A surface that mixes aromatic and aliphatic side chains with charged ones poses a chemical problem: a binder has to cover the nonpolar groups without leaving polar ones buried and unpaired. The site examined here, on a bacterial aromatic ring hydroxylase, presented such a mixture across helices and loops. The binder was a 118-residue nanobody (VHH), numbered sequentially along its chain. All structures and outcomes were computed, and none was measured.

Target sequence: MVKKEDVMAKLKEVIDPEIGFSIVDLGLIYNVDIQNQGKKIVVDMTLTVKGCPLQYALTNMAKQKVEELEGVEEAVINLVWDPPWNPSMISDELKKRFGYATEDGK

Starting nanobody: QVQLVEYGGGSVQAGGYLRLSCVASGSTDRIGLMGWYRQAPGKERELVASIFTNGAPWYADSVKGRFTISRDNAKNTVYLQMNSLKPEDTAVYYCAALTADEDMDLYWGQGTQVTVSS

Computed backbone of the complex, before any changes:
Amino acid sequence: MVKKEDVMAKLKEVIDPEIGFSIVDLGLIYNVDIQNQGKKIVVDMTLTVKGCPLQYALTNMAKQKVEELEGVEEAVINLVWDPPWNPSMISDELKKRFGYATEDGK
Amino acid sequence: QVQLVEYGGGSVQAGGYLRLSCVASGSTDRIGLMGWYRQAPGKERELVASIFTNGAPWYADSVKGRFTISRDNAKNTVYLQMNSLKPEDTAVYYCAALTADEDMDLYWGQGTQVTVSS
């Protein structure tokens, strides 16, 4: 049965073509919900800018990548805008690599 | 391989301003994030501002409202406008660039001195 980490690994393959980082590294994935015993995956996803003309290409790519997972019959990608994305939402890996200060950590 | 060269450092009095620029050359098509670090004598190097290729900026709390980062993608150049300078801003300022490919390589410039006298 597909697990959340399997879905996130596939989503990491989806690259924002303007910035070049994956949608996972940019922190664009707000939620992953696994339904129907792994057969249906619902992903809440945002973009770095609202109204981006590439939004359909990115959501279609994310859908296709998640549907590559064994046992997944359908992926639904919901574009959401609340909270609005900001650079502090990038992955811990990217923050550590570039030296961003975190409010959580020492 | 990416090369970064900083320009615009110098000496000013408190309350003054400077504009730094960083020109990237070489394999610049994979750069996804650029920024400015600074290192004061006896302190660790700290990130003060960054900017993604789409123009999204980030600032450390110590410089918010005084510093503005911007970029010109056609020139592969990033700018740091530093206003209302304080003696505490005295440091060597380094440009940095992070590639967006799987390797996420971090490149550094040689640094430029900024000195703010009271």

In the starting model, the binder's CDR2 lay against the target's loops, with Phe52 packed on target Ile19, Phe21, Leu26, Trp85, Pro87 and Ile90. Residues from CDR1, CDR3 and the framework gathered around target Phe21 and Phe98. This design served as the running best until a candidate surpassed it.

## Candidate 1: Leu106Trp

Leu106Trp, in CDR3, was predicted to impair binding severely. The leucine had packed against target Phe98, whereas the tryptophan variant could not be placed reliably on the target. The rigid indole may have been too large for the space beside that ring, although no dependable contacts were available to confirm this. The edit was dropped.

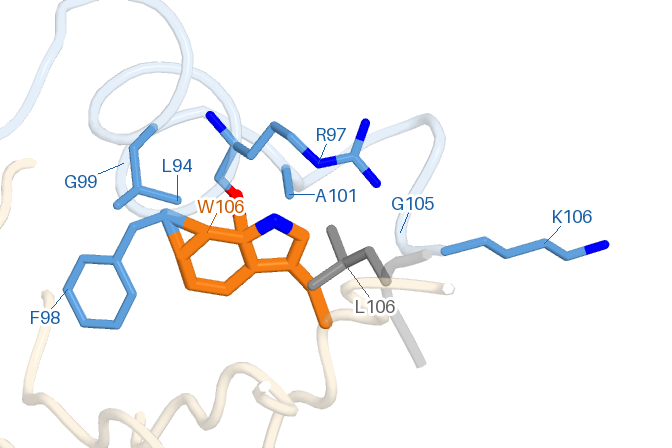
Leu106Trp near target Arg97, Phe98 and Gly99, with the old side chain in gray, the new one in orange and target residues in blue. Each close-up shows one of several predicted models, with close polar atoms joined by dashes; the description keeps to bonds found in a majority of the models.

## Candidate 2: Ala100Trp

The modelled interface deteriorated with Ala100Trp, also in CDR3. Alanine had rested on target Gly20 and Phe21, and tryptophan reached only the same residues, while binder Met104 gained contact with target Glu93. No lost contact explained the result, but the extra bulk found no new partner and may have fitted poorly against the target loop. Alanine was retained.

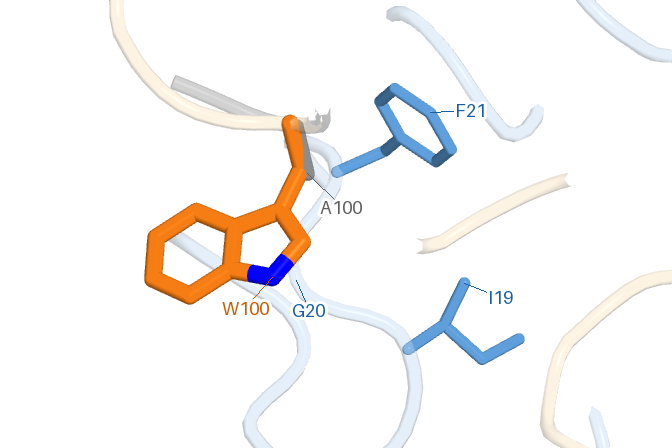
Ala100Trp beside target Ile19, Gly20 and Phe21.

## Candidate 3: Thr99Ser

Thr99Ser was predicted to be harmless but brought no gain. This CDR3 residue only grazed target Phe21, whether as threonine or as serine, so the methyl group that was removed probably contributed little. The running best was unchanged.

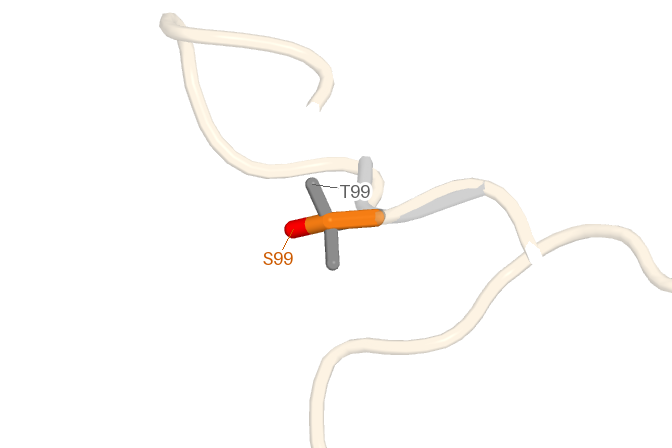
Thr99Ser, with no target residue close enough to be drawn.

## Candidate 4: Asn54Trp

In CDR2, Asn54Trp was predicted to be harmful. Asparagine had packed on target Glu18 and Ile19 and formed a hydrogen bond with target Thr48. Tryptophan lay against target Ile19, Thr48 and Trp85, but gave up both that bond and the Glu18 contact.

The effect spread to its neighbours: binder Phe52 left target Ile19, and binder Thr53 lost its hydrogen bond to the backbone of target Glu18. The large ring probably displaced a turn that had accommodated the small amide, and the edit was discarded.

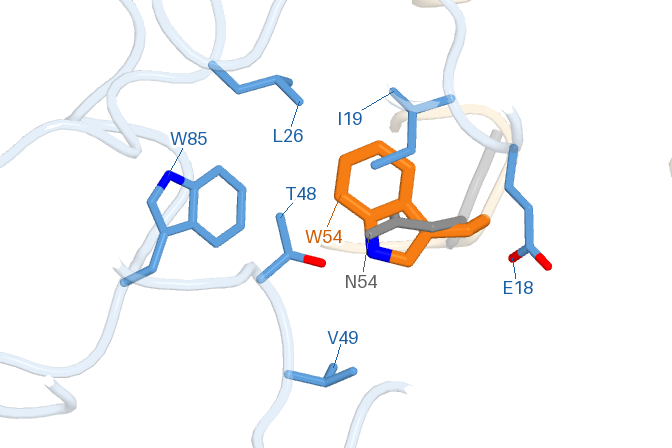
Asn54Trp among target Glu18, Ile19, Thr48 and Trp85.

## Candidate 5: Ala56Leu

Ala56Leu, further along CDR2, left predicted binding about the same. Both side chains packed on target Trp85. With leucine present, however, binder Phe52 lost contact with that tryptophan, and binder Asn54 lost its packing on target Glu18 and its hydrogen bond to target Thr48. The larger nonpolar side chain may have offset these losses, which suggested that the Thr48 bond was not indispensable by itself. The starting design remained the running best.

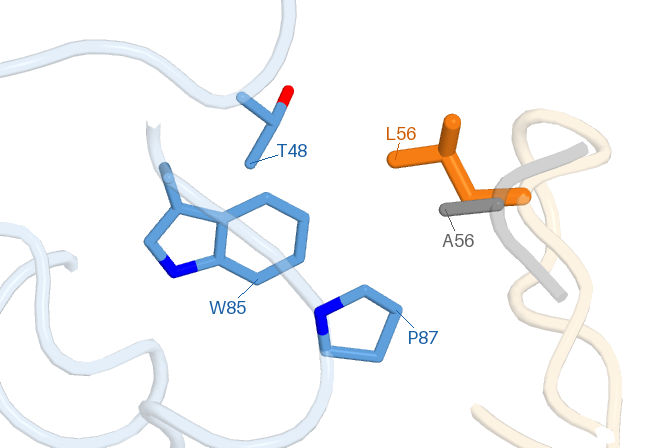
Ala56Leu next to target Thr48, Trp85 and Pro87.

## Candidate 6: Leu33Tyr

The CDR1 edit Leu33Tyr caused the modelled interface to deteriorate sharply. Leucine had touched both target Phe21 and Phe98, but the tyrosine variant yielded no trustworthy binding arrangement. A longer, rigid side chain ending in a hydroxyl was plausibly a poor match for the nonpolar space by these rings. Leucine stayed.

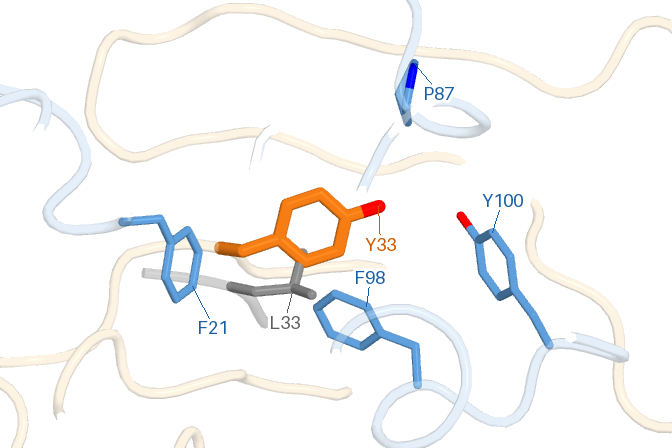
Leu33Tyr near target Phe21, Pro87, Phe98 and Tyr100.

## Candidate 7: Leu98Gly

Leu98Gly, in CDR3, was predicted to improve binding. The leucine had packed on target Phe21, Arg97 and Phe98, while glycine made only a glancing contact with Phe98. Binder Leu47 and Ala96 also stopped packing on that phenylalanine. In exchange, binder Trp58 reached target Ala101 and binder Met104 reached target Leu94.

The leucine may therefore have acted as a spacer, whose removal let the surrounding surfaces settle together. Glycine's greater backbone freedom could also have helped. This candidate became the running best.

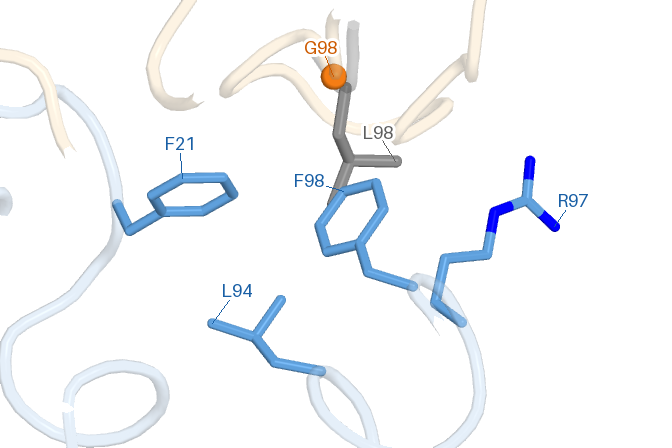
Leu98Gly facing target Phe21, Leu94, Arg97 and Phe98.

## Candidate 8: Leu33Val

Leu33Val, made on the design carrying Gly98, was predicted to be very harmful. Valine kept the contact with target Phe98 but no longer reached target Phe21. Binder Asn54 also lost its packing on target Glu18, and binder Trp58 lost its contact with target Ala101. Since valine is nonpolar too, the likely cause was shape: it is shorter and branches nearer the backbone, and it did not span both rings. The edit was not kept.

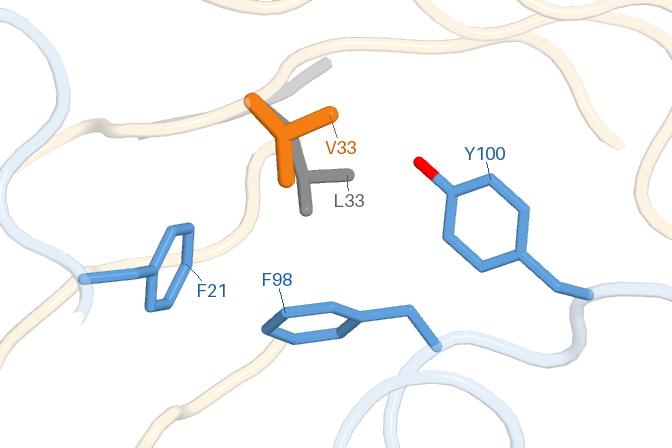
Leu33Val with target Phe21, Phe98 and Tyr100.

## Candidate 9: Leu33Tyr

When Leu33Tyr was tried in the Gly98 background, it was again predicted to impair binding severely. Leucine's contacts with target Phe21 and Phe98 gave way to a complex that could not be modelled with confidence. Any room freed at binder position 98 was apparently of no use to tyrosine. Together with the valine result, this pointed to a narrow size and shape preference at binder position 33, and leucine was retained.

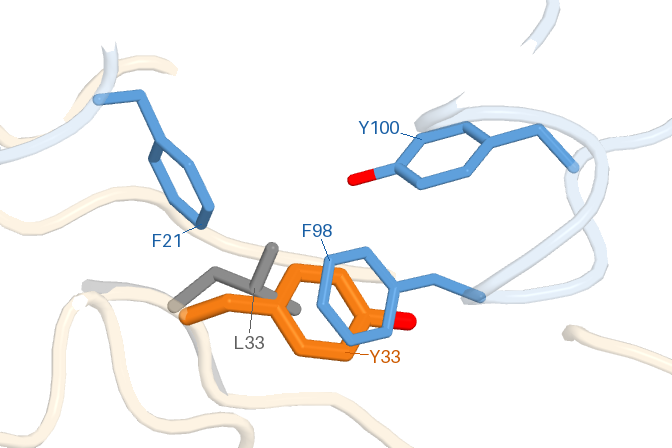
Leu33Tyr, laid onto the earlier design's pose, with target Phe21, Phe98 and Tyr100.

## Candidate 10: Met104Trp

With Met104Trp in CDR3, the modelled interface improved. Methionine had packed on target Phe21, Leu94 and Arg97, and its backbone had formed a hydrogen bond with Arg97. Tryptophan preserved all of these interactions and extended to target Asp25 and Glu93.

A broad indole can cover nonpolar side chains along with the aliphatic stems of charged ones, which probably suited this mixed, largely helical patch. The new running best carried Leu98Gly/Met104Trp.

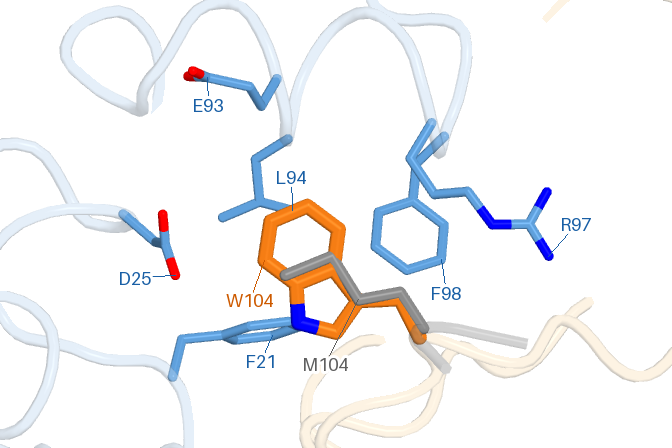
Met104Trp among target Phe21, Asp25, Glu93, Leu94, Arg97 and Phe98.

## Candidate 11: Thr99Glu

Thr99Glu was predicted to be neutral. Like threonine, the glutamate merely brushed target Phe21 and Phe98, and its charge found no partner on the target. As with serine earlier, the side chain at this CDR3 position seemed to matter little. Threonine was kept.

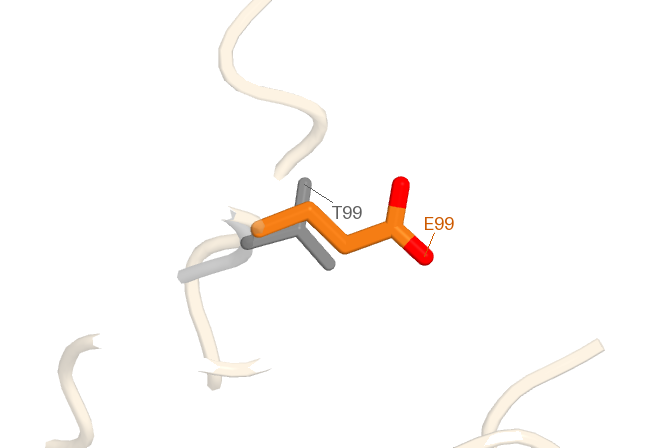
Thr99Glu, with no target residue near enough to be shown.

## Candidate 12: Trp104Asp

Trp104Asp was predicted to impair binding greatly. Aspartate formed a salt bridge with target Arg97, but the packing on target Phe21, Asp25, Glu93, Leu94 and Arg97 disappeared, as did the backbone hydrogen bond. Binder Ala100 also lost contact with target Gly20. An ion pair, which competes with water for both partners, apparently could not repay the loss of so much covered surface. The running best stood.

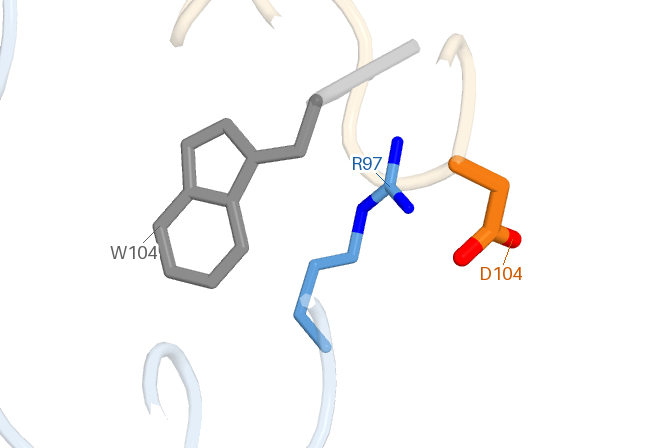
Trp104Asp and target Arg97, with the old binder laid onto the new pose.

## Candidate 13: Trp104Arg

The modelled interface also deteriorated greatly with Trp104Arg. Although tryptophan had touched the acidic target residues Asp25 and Glu93, arginine made no persistent contact with them or any other part of the target, and binder Ala100 again left target Gly20. Repulsion from target Arg97 may have contributed, but the poor results with both charges pointed more simply to the lost packing. The edit was rejected.

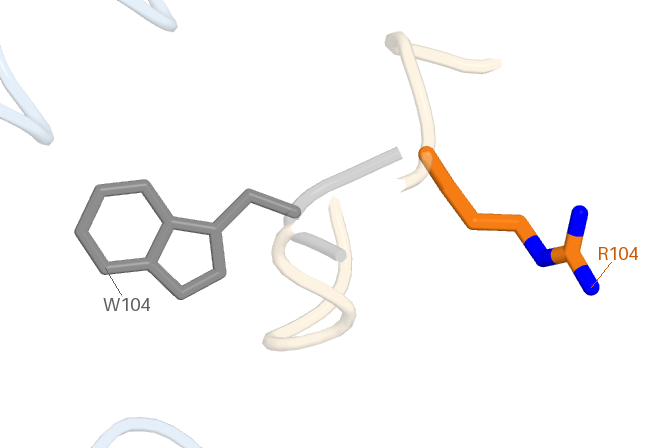
Trp104Arg, with the old binder laid onto the new pose and no target residue close enough to be drawn.

## Candidate 14: Gly98Thr

Gly98Thr was predicted to be strongly harmful. Threonine packed on target Phe98, which glycine had scarcely touched, and binder Leu47 and Ser50 gained contacts with the same ring. These additions did not themselves explain the decline. As with the original leucine, a side chain at binder position 98 may have hindered close seating or restricted the CDR3 backbone. Glycine was retained.

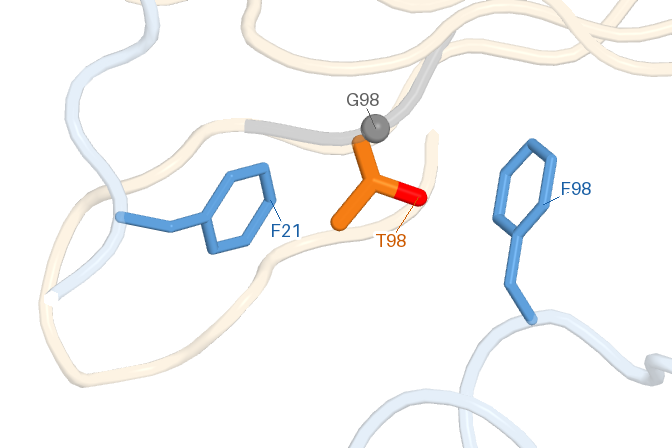
Gly98Thr beside target Phe21 and Phe98.

## Candidate 15: Trp104Glu

Trp104Glu was predicted to impair binding, though less severely than aspartate or arginine had. Glutamate kept the backbone hydrogen bond to target Arg97, and binder Thr99 and Asp101 formed further backbone hydrogen bonds with that residue. All of the tryptophan's packing was lost, however, along with the contact between binder Ala100 and target Gly20. The hydrogen bonds may have softened the loss without replacing the nonpolar coverage. Tryptophan stayed.

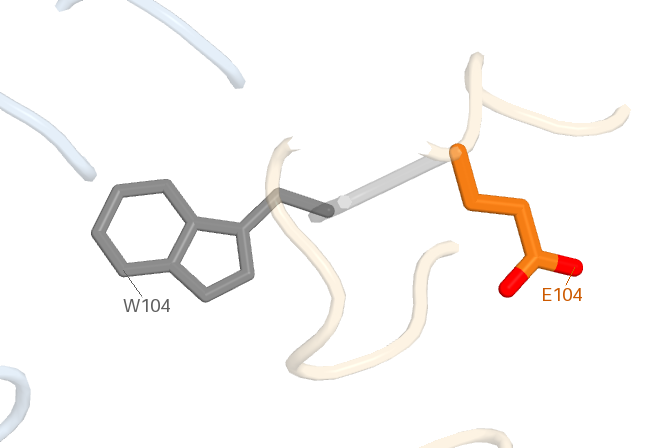
Trp104Glu, with the old binder laid onto the new pose and no target residue near enough to appear.

## Candidate 16: Ala96Gly

Ala96Gly, at the base of CDR3, was predicted to be helpful. Neither alanine nor glycine made a stable contact with the target in this background, so the contacts did not explain the gain. An indirect effect on the shape or flexibility of the loop was possible. The edit was carried forward.

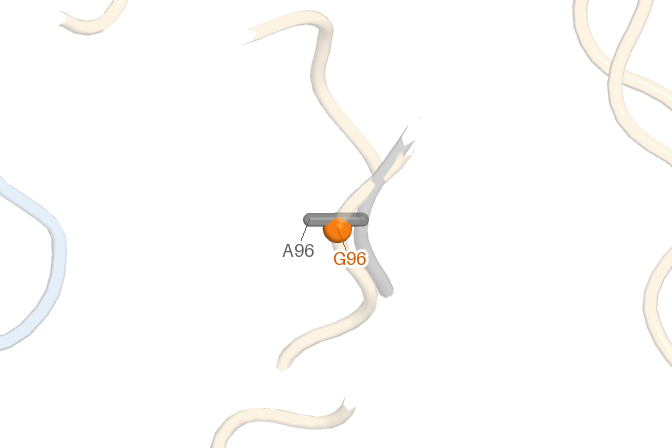
Ala96Gly, with no target residue within drawing range.

## The resulting design and the target's preferences

The best design overall carried Ala96Gly/Leu98Gly/Met104Trp. It was predicted to bind far better than the starting nanobody, and its interface was modelled with confidence.

Final nanobody: QVQLVEYGGGSVQAGGYLRLSCVASGSTDRIGLMGWYRQAPGKERELVASIFTNGAPWYADSVKGRFTISRDNAKNTVYLQMNSLKPEDTAVYYCGAGTADEDWDLYWGQGTQVTVSS

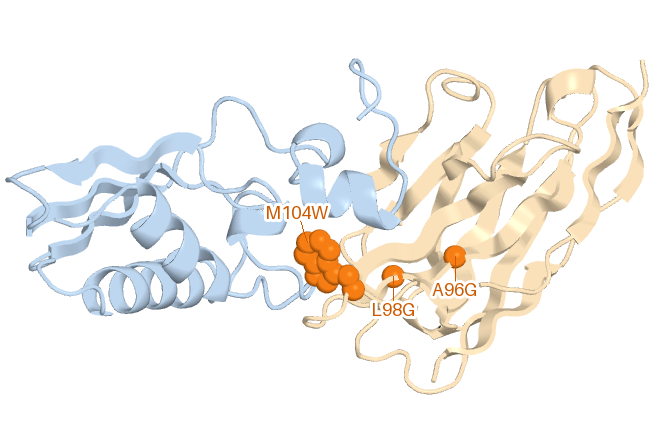
The whole final complex, with the target in pale blue, the binder in pale orange and the side chains that differ from the start as orange spheres.

The predictions favored shape-matched nonpolar packing around target Phe21 and Phe98. Binder position 33 was best served by leucine, which touched both rings, and position 106 by leucine against Phe98. Position 104 favored a broad aromatic side chain covering both phenylalanines and target Asp25, Glu93, Leu94 and Arg97. Nearby, small residues were preferred: glycine at binder positions 96 and 98, and alanine at 100. Position 99 tolerated each polar residue tried.

In CDR2, the predictions favored the compact, polar Asn54 beside target Glu18, Ile19 and Thr48, while position 56 accepted alanine or leucine against target Trp85. Other contacts came from binder residues that were never edited, so their preferences remained untested. Binder Phe52 packed on target Ile19, Phe21, Pro87 and Ile90, and binder Leu47, Ser50 and Trp58 met target Tyr100. Binder Tyr37 and Thr53 formed hydrogen bonds with the backbone of target Phe98 and Glu18, respectively.

The predictions argued against tryptophan at binder positions 54, 100 and 106, a shorter or bulkier residue at 33, leucine or threonine at 98, and a charge of either sign at 104. Added bulk was favored only at position 104, where it extended the contact surface while preserving the interactions already there.